Shaping a nanobody against a DUF4160 protein

How does a binder grip greasy side chains while accommodating the charges scattered among them? That is the problem at this site on a DUF4160 domain-containing protein from Coriobacteriia, where a helical surface lies beside strands and loops, mixing leucines with aspartates, lysine and arginine.

The target: MPQVFAFGRYLLYFLTGEDAEPIHIHVTVKRPEKNATKFWLLSDGGCRLAHNASDIPPKDLDKLAKAITLNHQRICNAWSETFGPENLHFID

The starting nanobody: DVQLVESGGGVVQPGGSLRLSCVASGYTGSFGSMGWYRQAPGKEREKVAHILIDGRAYYADSAKGRFTISRDESKNTVYLQMNSLRPEDTAAYYCRARALMGADEYWGQGTLVTVSS

Here is the predicted structure of the unmutated complex.
Amino acid sequence: MPQVFAFGRYLLYFLTGEDAEPIHIHVTVKRPEKNATKFWLLSDGGCRLAHNASDIPPKDLDKLAKAITLNHQRICNAWSETFGPENLHFID
Amino acid sequence: DVQLVESGGGVVQPGGSLRLSCVASGYTGSFGSMGWYRQAPGKEREKVAHILIDGRAYYADSAKGRFTISRDESKNTVYLQMNSLRPEDTAAYYCRARALMGADEYWGQGTLVTVSS
Repeated sequence: MPQVFAFGRYLLYFLTGEDAEPIHIHVTVKRPEKNATKFWLLSDGGCRLAHNASDIPPKDLDKLAKAITLNHQRICNAWSETFGPENLHFID
Repeated sequence: DVQLVESGGGVVQPGGSLRLSCVASGYTGSFGSMGWYRQAPGKEREKVAHILIDGRAYYADSAKGRFTISRDESKNTVYLQMNSLRPEDTAAYYCRARALMGADEYWGQGTLVTVSS
């Protein structure tokens, strides 16, 4: 499971086998797991919360959304390196 | 109920300036994106600029160097400073806001900008 970066106590990562999905990033407070909080990356340079399965507090969701937005290009580059550039597409 | 209300449109001479404002009401929290679109008669609506929650702004090629988007997070307000206006900037300008969480988006009813000698 490629780790993309850490933000405080949060780990942001990709799951192997999700290469056909629109670009997204998982967030967890512990080790990577299959059903963790998920953010879609958007074509406008932002992000959108898909679900909050890790039950992250609302204040931290805002901070994570800002961090993901700030790192949007870095995350896109990491996705392309992990899954191939032909698998980089946005849900929107 | 979420409402977006634009203001600041009007008639201006070529080379002039206008500042558009859009105030959102009835929304709790921050928008993930706020922005401006325009539609001239007989043309498709097009993005002019948008600004993200972190303050990073993006512009259409037609707006770069002439227009500046900014947002006031404390008031859920977005602005578009339009300088060096040209007749081809004549259009209805619409404010758009996208929710940070979920897929909801909201639109204003528009403000008319006419650039004419």

Every structure and outcome here is computed, with no binding measurements behind it. Residues are numbered sequentially along each chain, without antibody numbering. All mutations are in the binder, and each mutant is built on and compared with the best design so far, the incumbent. The first incumbent has no reliably modelled pose.

Is G102→T, in CDR3, bad news for binding? Yes, predicted binding suffers. Neither version settles into a credible pose, so contacts cannot say why.

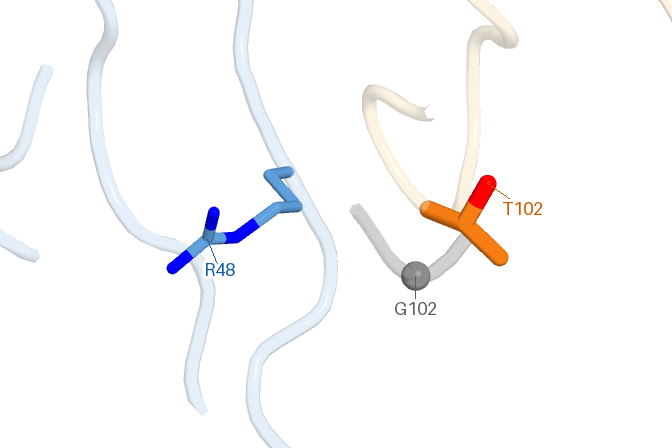
G102→T near target R48, with the old side chain in gray, the new in orange and target residues in blue. Throughout, dashed lines are the polar contacts of just the one model drawn; some don't hold up in repeat predictions, and the text doesn't count them.

Would L52→F/R56→M/M101→S bind any differently? Yes, more weakly in the prediction. These CDR2 and CDR3 mutations leave the pose unresolved, and none can be blamed individually.

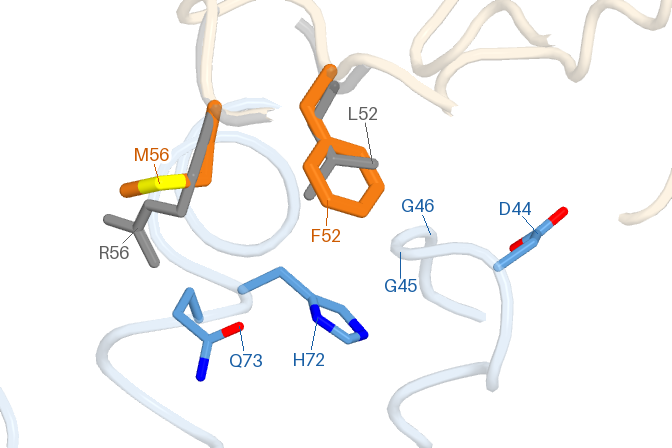
L52→F/R56→M near target D44, G45 and G46, with the old binder overlaid on the new pose.

True or false: R56→Q changes little. False; predicted binding improves greatly, making this the incumbent. A well-defined pose emerges, with Q56 in CDR2 hydrogen bonding to the backbone of target T69. A shorter, neutral amide may suit this helix better than arginine's long, charged arm.

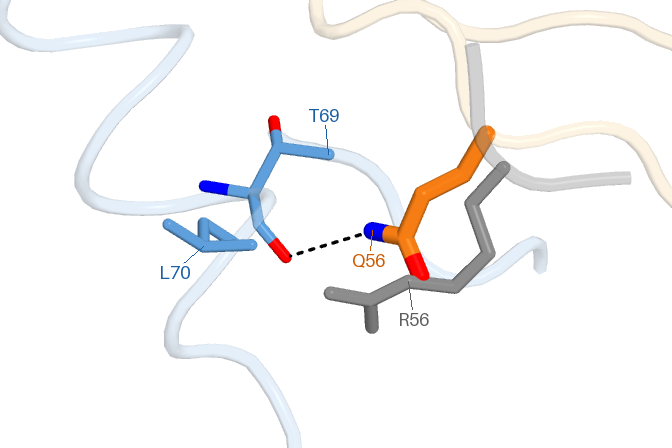
R56→Q beside target T69 and L70.

How does S33→K/D54→Y/Q56→V compare? Its predicted affinity falls far short, and the pose dissolves. Previously, S33 in CDR1 grazed target D44, while D54 lay against target K66 and T69. Both become bulkier, and valine cannot make Q56's side-chain hydrogen bond. Any of these could be responsible.

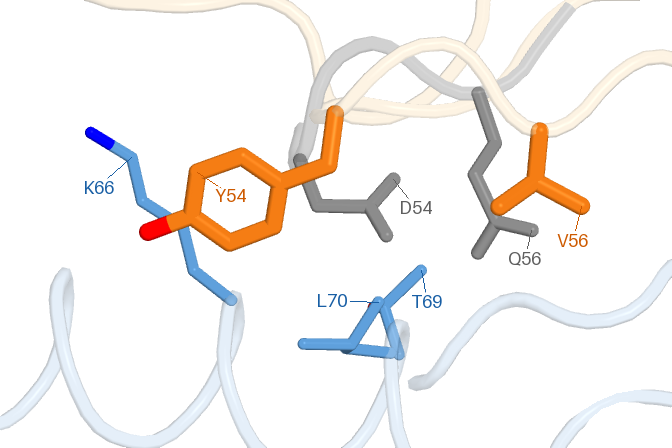
D54→Y/Q56→V near target K66, T69 and L70.

Does L100→N spell trouble? Yes, modelled binding weakens. L100 in CDR3 rested on target A65 and shared a backbone hydrogen bond with target L49. Asparagine trades both for a hydrogen bond to target D62, and the binder's I53 also leaves A65. The polar gain apparently fails to repay those losses.

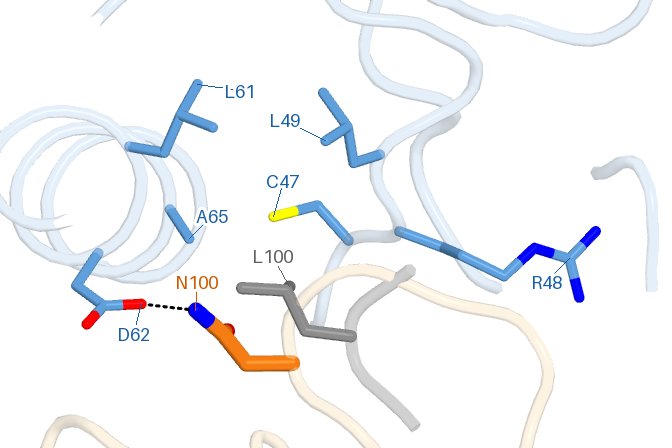
L100→N among target L49, L61, D62 and A65.

Would D54→A make a difference? Yes, it is predicted to bind more strongly and becomes the incumbent. Alanine keeps the packing against target K66 and T69 and adds L70, while the binder's G102 gains a backbone hydrogen bond with target L49. Aspartate had no salt bridge to K66, so a small nonpolar group probably sits here more comfortably.

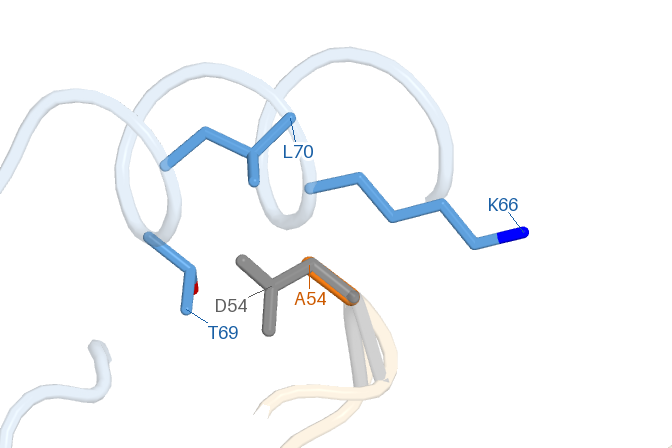
D54→A against target K66, T69 and L70.

True or false: M101→Y/G102→T hardly matters. False; predicted binding improves, and both mutations carry forward. Methionine touched only target L49, whereas tyrosine spreads across target F39, L49, L61, D62 and A65. It also takes over the backbone bond to L49 from position 102, where threonine merely brushes target R48. The ring's broad packing is a plausible explanation, although tyrosine is never tested alone.

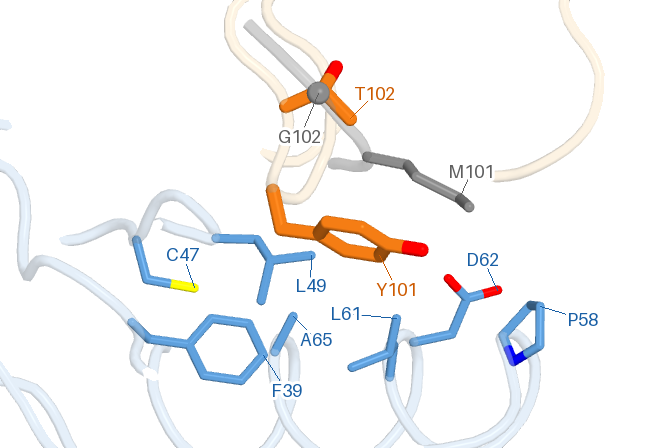
M101→Y/G102→T near target F39, L49, L61 and A65, with the old binder overlaid on the new pose.

Where does L52→Q/L100→Y stand? Far below the incumbent in predicted affinity. Q52 replaces leucine's packing on target D44 with hydrogen bonds. Y100 hydrogen bonds to target D62 and picks up target F39 and the L49 backbone bond, both of which the binder's Y101 loses. The tyrosines may be competing for one patch, or position 52 may need to stay nonpolar.

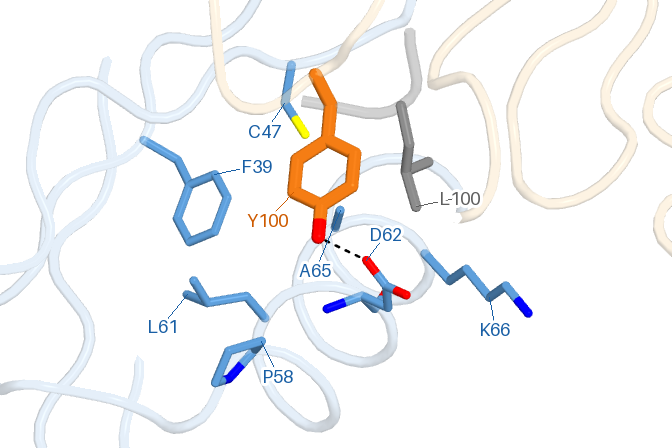
L100→Y among target F39, L61, D62 and A65.

Is L52→M/R98→K/L100→I bad news? Yes, predicted binding suffers badly. M52 loses packing on target D44 and I100 on target D62, while K98 in CDR3 keeps the salt bridge to D44 but leaves target L42. Charge and greasiness are preserved, which suggests that exact shape matters at one or more of these positions.

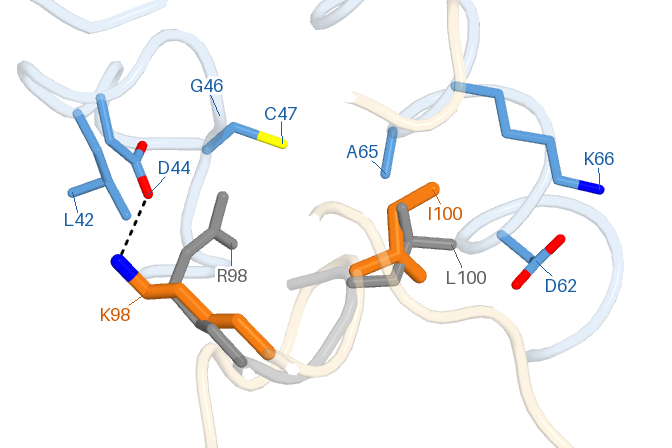
R98→K/L100→I near target L42, D44, D62 and A65.

Would G32→S/A103→P/E105→D shift binding? Yes, it is stronger in the model, and this mutant takes over as incumbent. S32 in CDR1 hydrogen bonds to the backbone of target C47, where glycine had no lasting contact. P103 packs on target R48 as alanine did, and position 105 still makes no stable contact. The binder's S30 and S33 gain hydrogen bonds to target D62 and D44 respectively, though R98 and L100 shed some packing. The new bonds or a proline-stiffened CDR3 could each help.

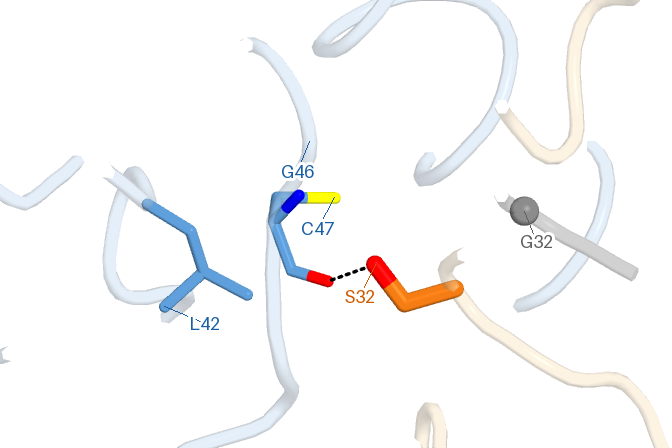
G32→S beside target L42, G46 and C47.

True or false: T102→Q changes very little. True, as predicted, so the incumbent stays. Both side chains only skim target R48, leaving little to gain or lose.

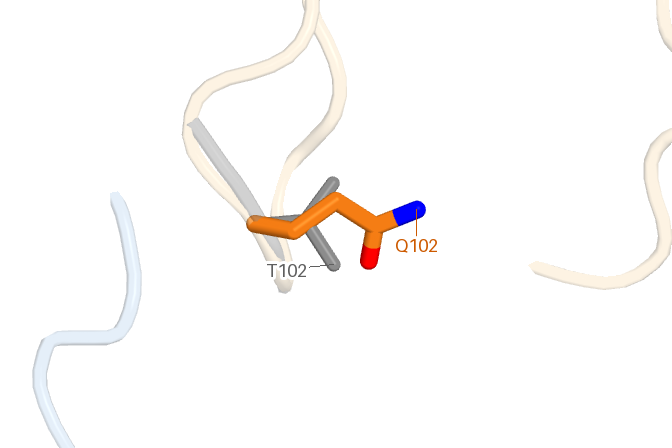
T102→Q, with no target residue close enough to draw.

How does Y58→R measure up? Its predicted affinity closely matches the incumbent's, and it is not kept. An arginine in CDR2 might seem a natural partner for target D44, but like tyrosine it only grazes that residue, forming no salt bridge.

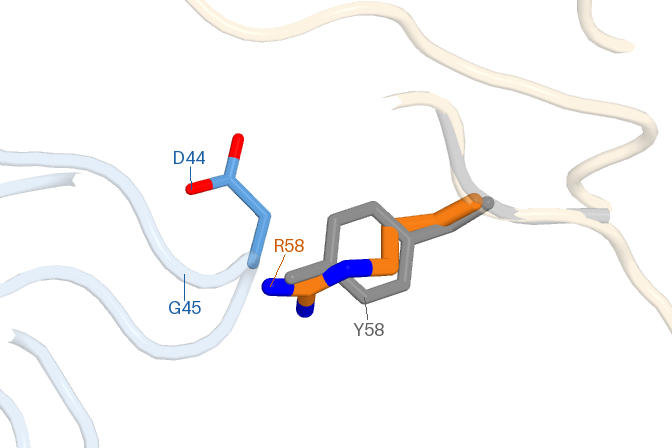
Y58→R near target D44 and G45.

Does L52→K/R98→E/L100→I hurt? Yes, predicted binding drops sharply and no reliable pose remains. R98 formed salt bridges with target D44 and D92, which glutamate would be expected to repel. Lysine also brings charge to where L52 packed on target D44 through G46 and T69, and isoleucine reshapes the residue that lay on target C47 and A65. Their separate costs are unknown.

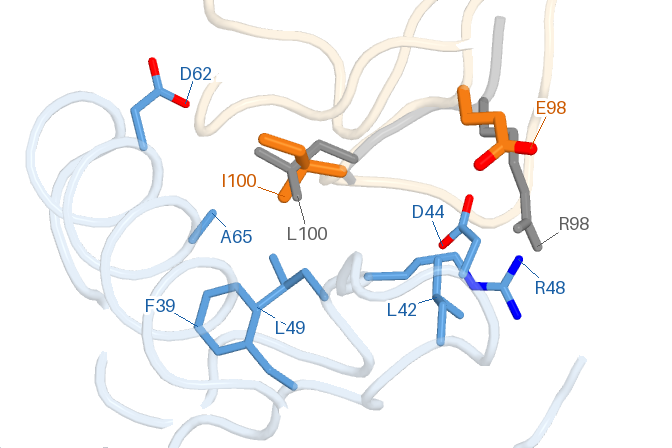
R98→E/L100→I near target D44, R48, L49 and A65.

Would S30→A bind any differently? No, essentially the same in the prediction, and serine stays. Alanine gives up the hydrogen bond to target D62, so that bond seems to contribute little, perhaps because water can substitute.

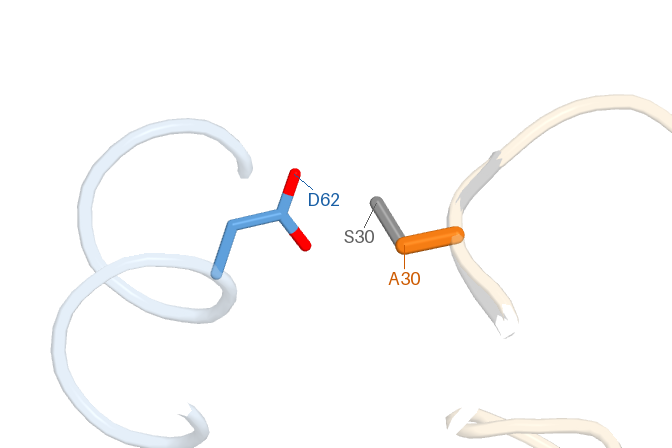
S30→A beside target D62.

True or false: A99→S has little effect. True; predicted binding holds level and the incumbent remains. Either CDR3 residue just brushes target R48. The binder's Y101 loses packing on target L49 and L61, and the contacts do not explain why that costs so little.

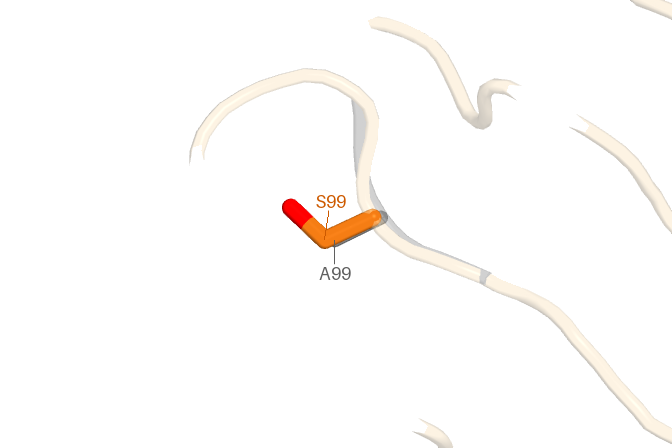
A99→S, with no target residue near enough to show.

And how does A99→D compare? It matches the incumbent in predicted affinity and is set aside. Aspartate, like alanine, makes only glancing contact with target R48. Elsewhere, the binder's E73 gains a salt bridge to target K66 while P103 slips off R48.

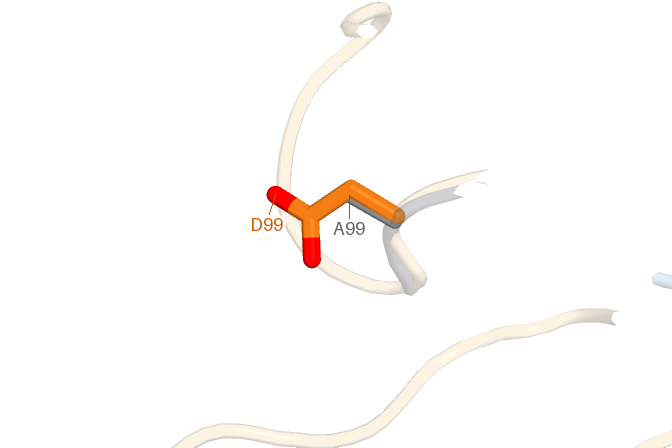
A99→D, with no target residue within drawing distance.

Is P103→Q bad news? No, the prediction is neutral, and proline stays. Glutamine keeps the packing on target R48 and hydrogen bonds to the backbone of target L49, while the binder's backbone at 99, 102 and 104 bonds to R48. These extra bonds may only offset the cost of shedding water and losing proline's rigidity.

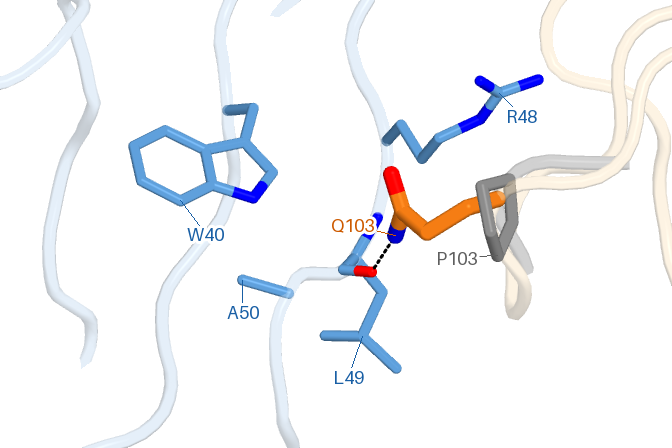
P103→Q among target W40, R48, L49 and A50.

The best design overall carries G32→S/D54→A/R56→Q/M101→Y/G102→T/A103→P/E105→D. It has a confidently modelled interface and is predicted to bind far better than the start.

Its sequence: DVQLVESGGGVVQPGGSLRLSCVASGYTGSFSSMGWYRQAPGKEREKVAHILIAGQAYYADSAKGRFTISRDESKNTVYLQMNSLRPEDTAAYYCRARALYTPDDYWGQGTLVTVSS

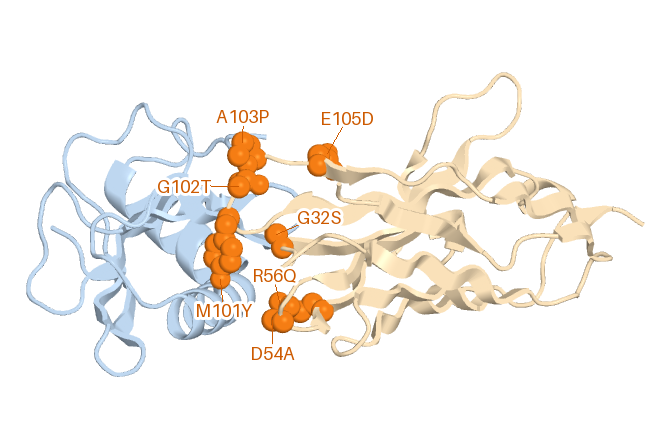
The final complex, with the target in pale blue, the binder in pale orange and side chains that differ from the start as orange spheres.

So what does this target want? Along its helix, the predictions favor a neutral hydrogen-bonding glutamine at binder position 56 for the T69 backbone, and a small nonpolar residue at 54, next to I53. Each of these mutations helps on its own. Between the target's helix and strands, they favor leucine at binder positions 52 and 100, with an aromatic ring at 101 against target L49 and L61. Binder R98 answers target D44 and D92, supported by H50 and S33 at D44, while S32 reaches the target's C47 backbone. Apart from L100, the evidence for those residues comes from combined mutations or contacts alone.

The predictions argue against asparagine at 100 and against combinations that replace both leucines, reverse the charge at 98, or add bulk at 33 and 54 while removing Q56. Binder positions 30, 58, 99, 102 and 103 tolerate the swaps tried on the final design, and an extra hydrogen bond or a nearby opposite charge there brings no predicted gain.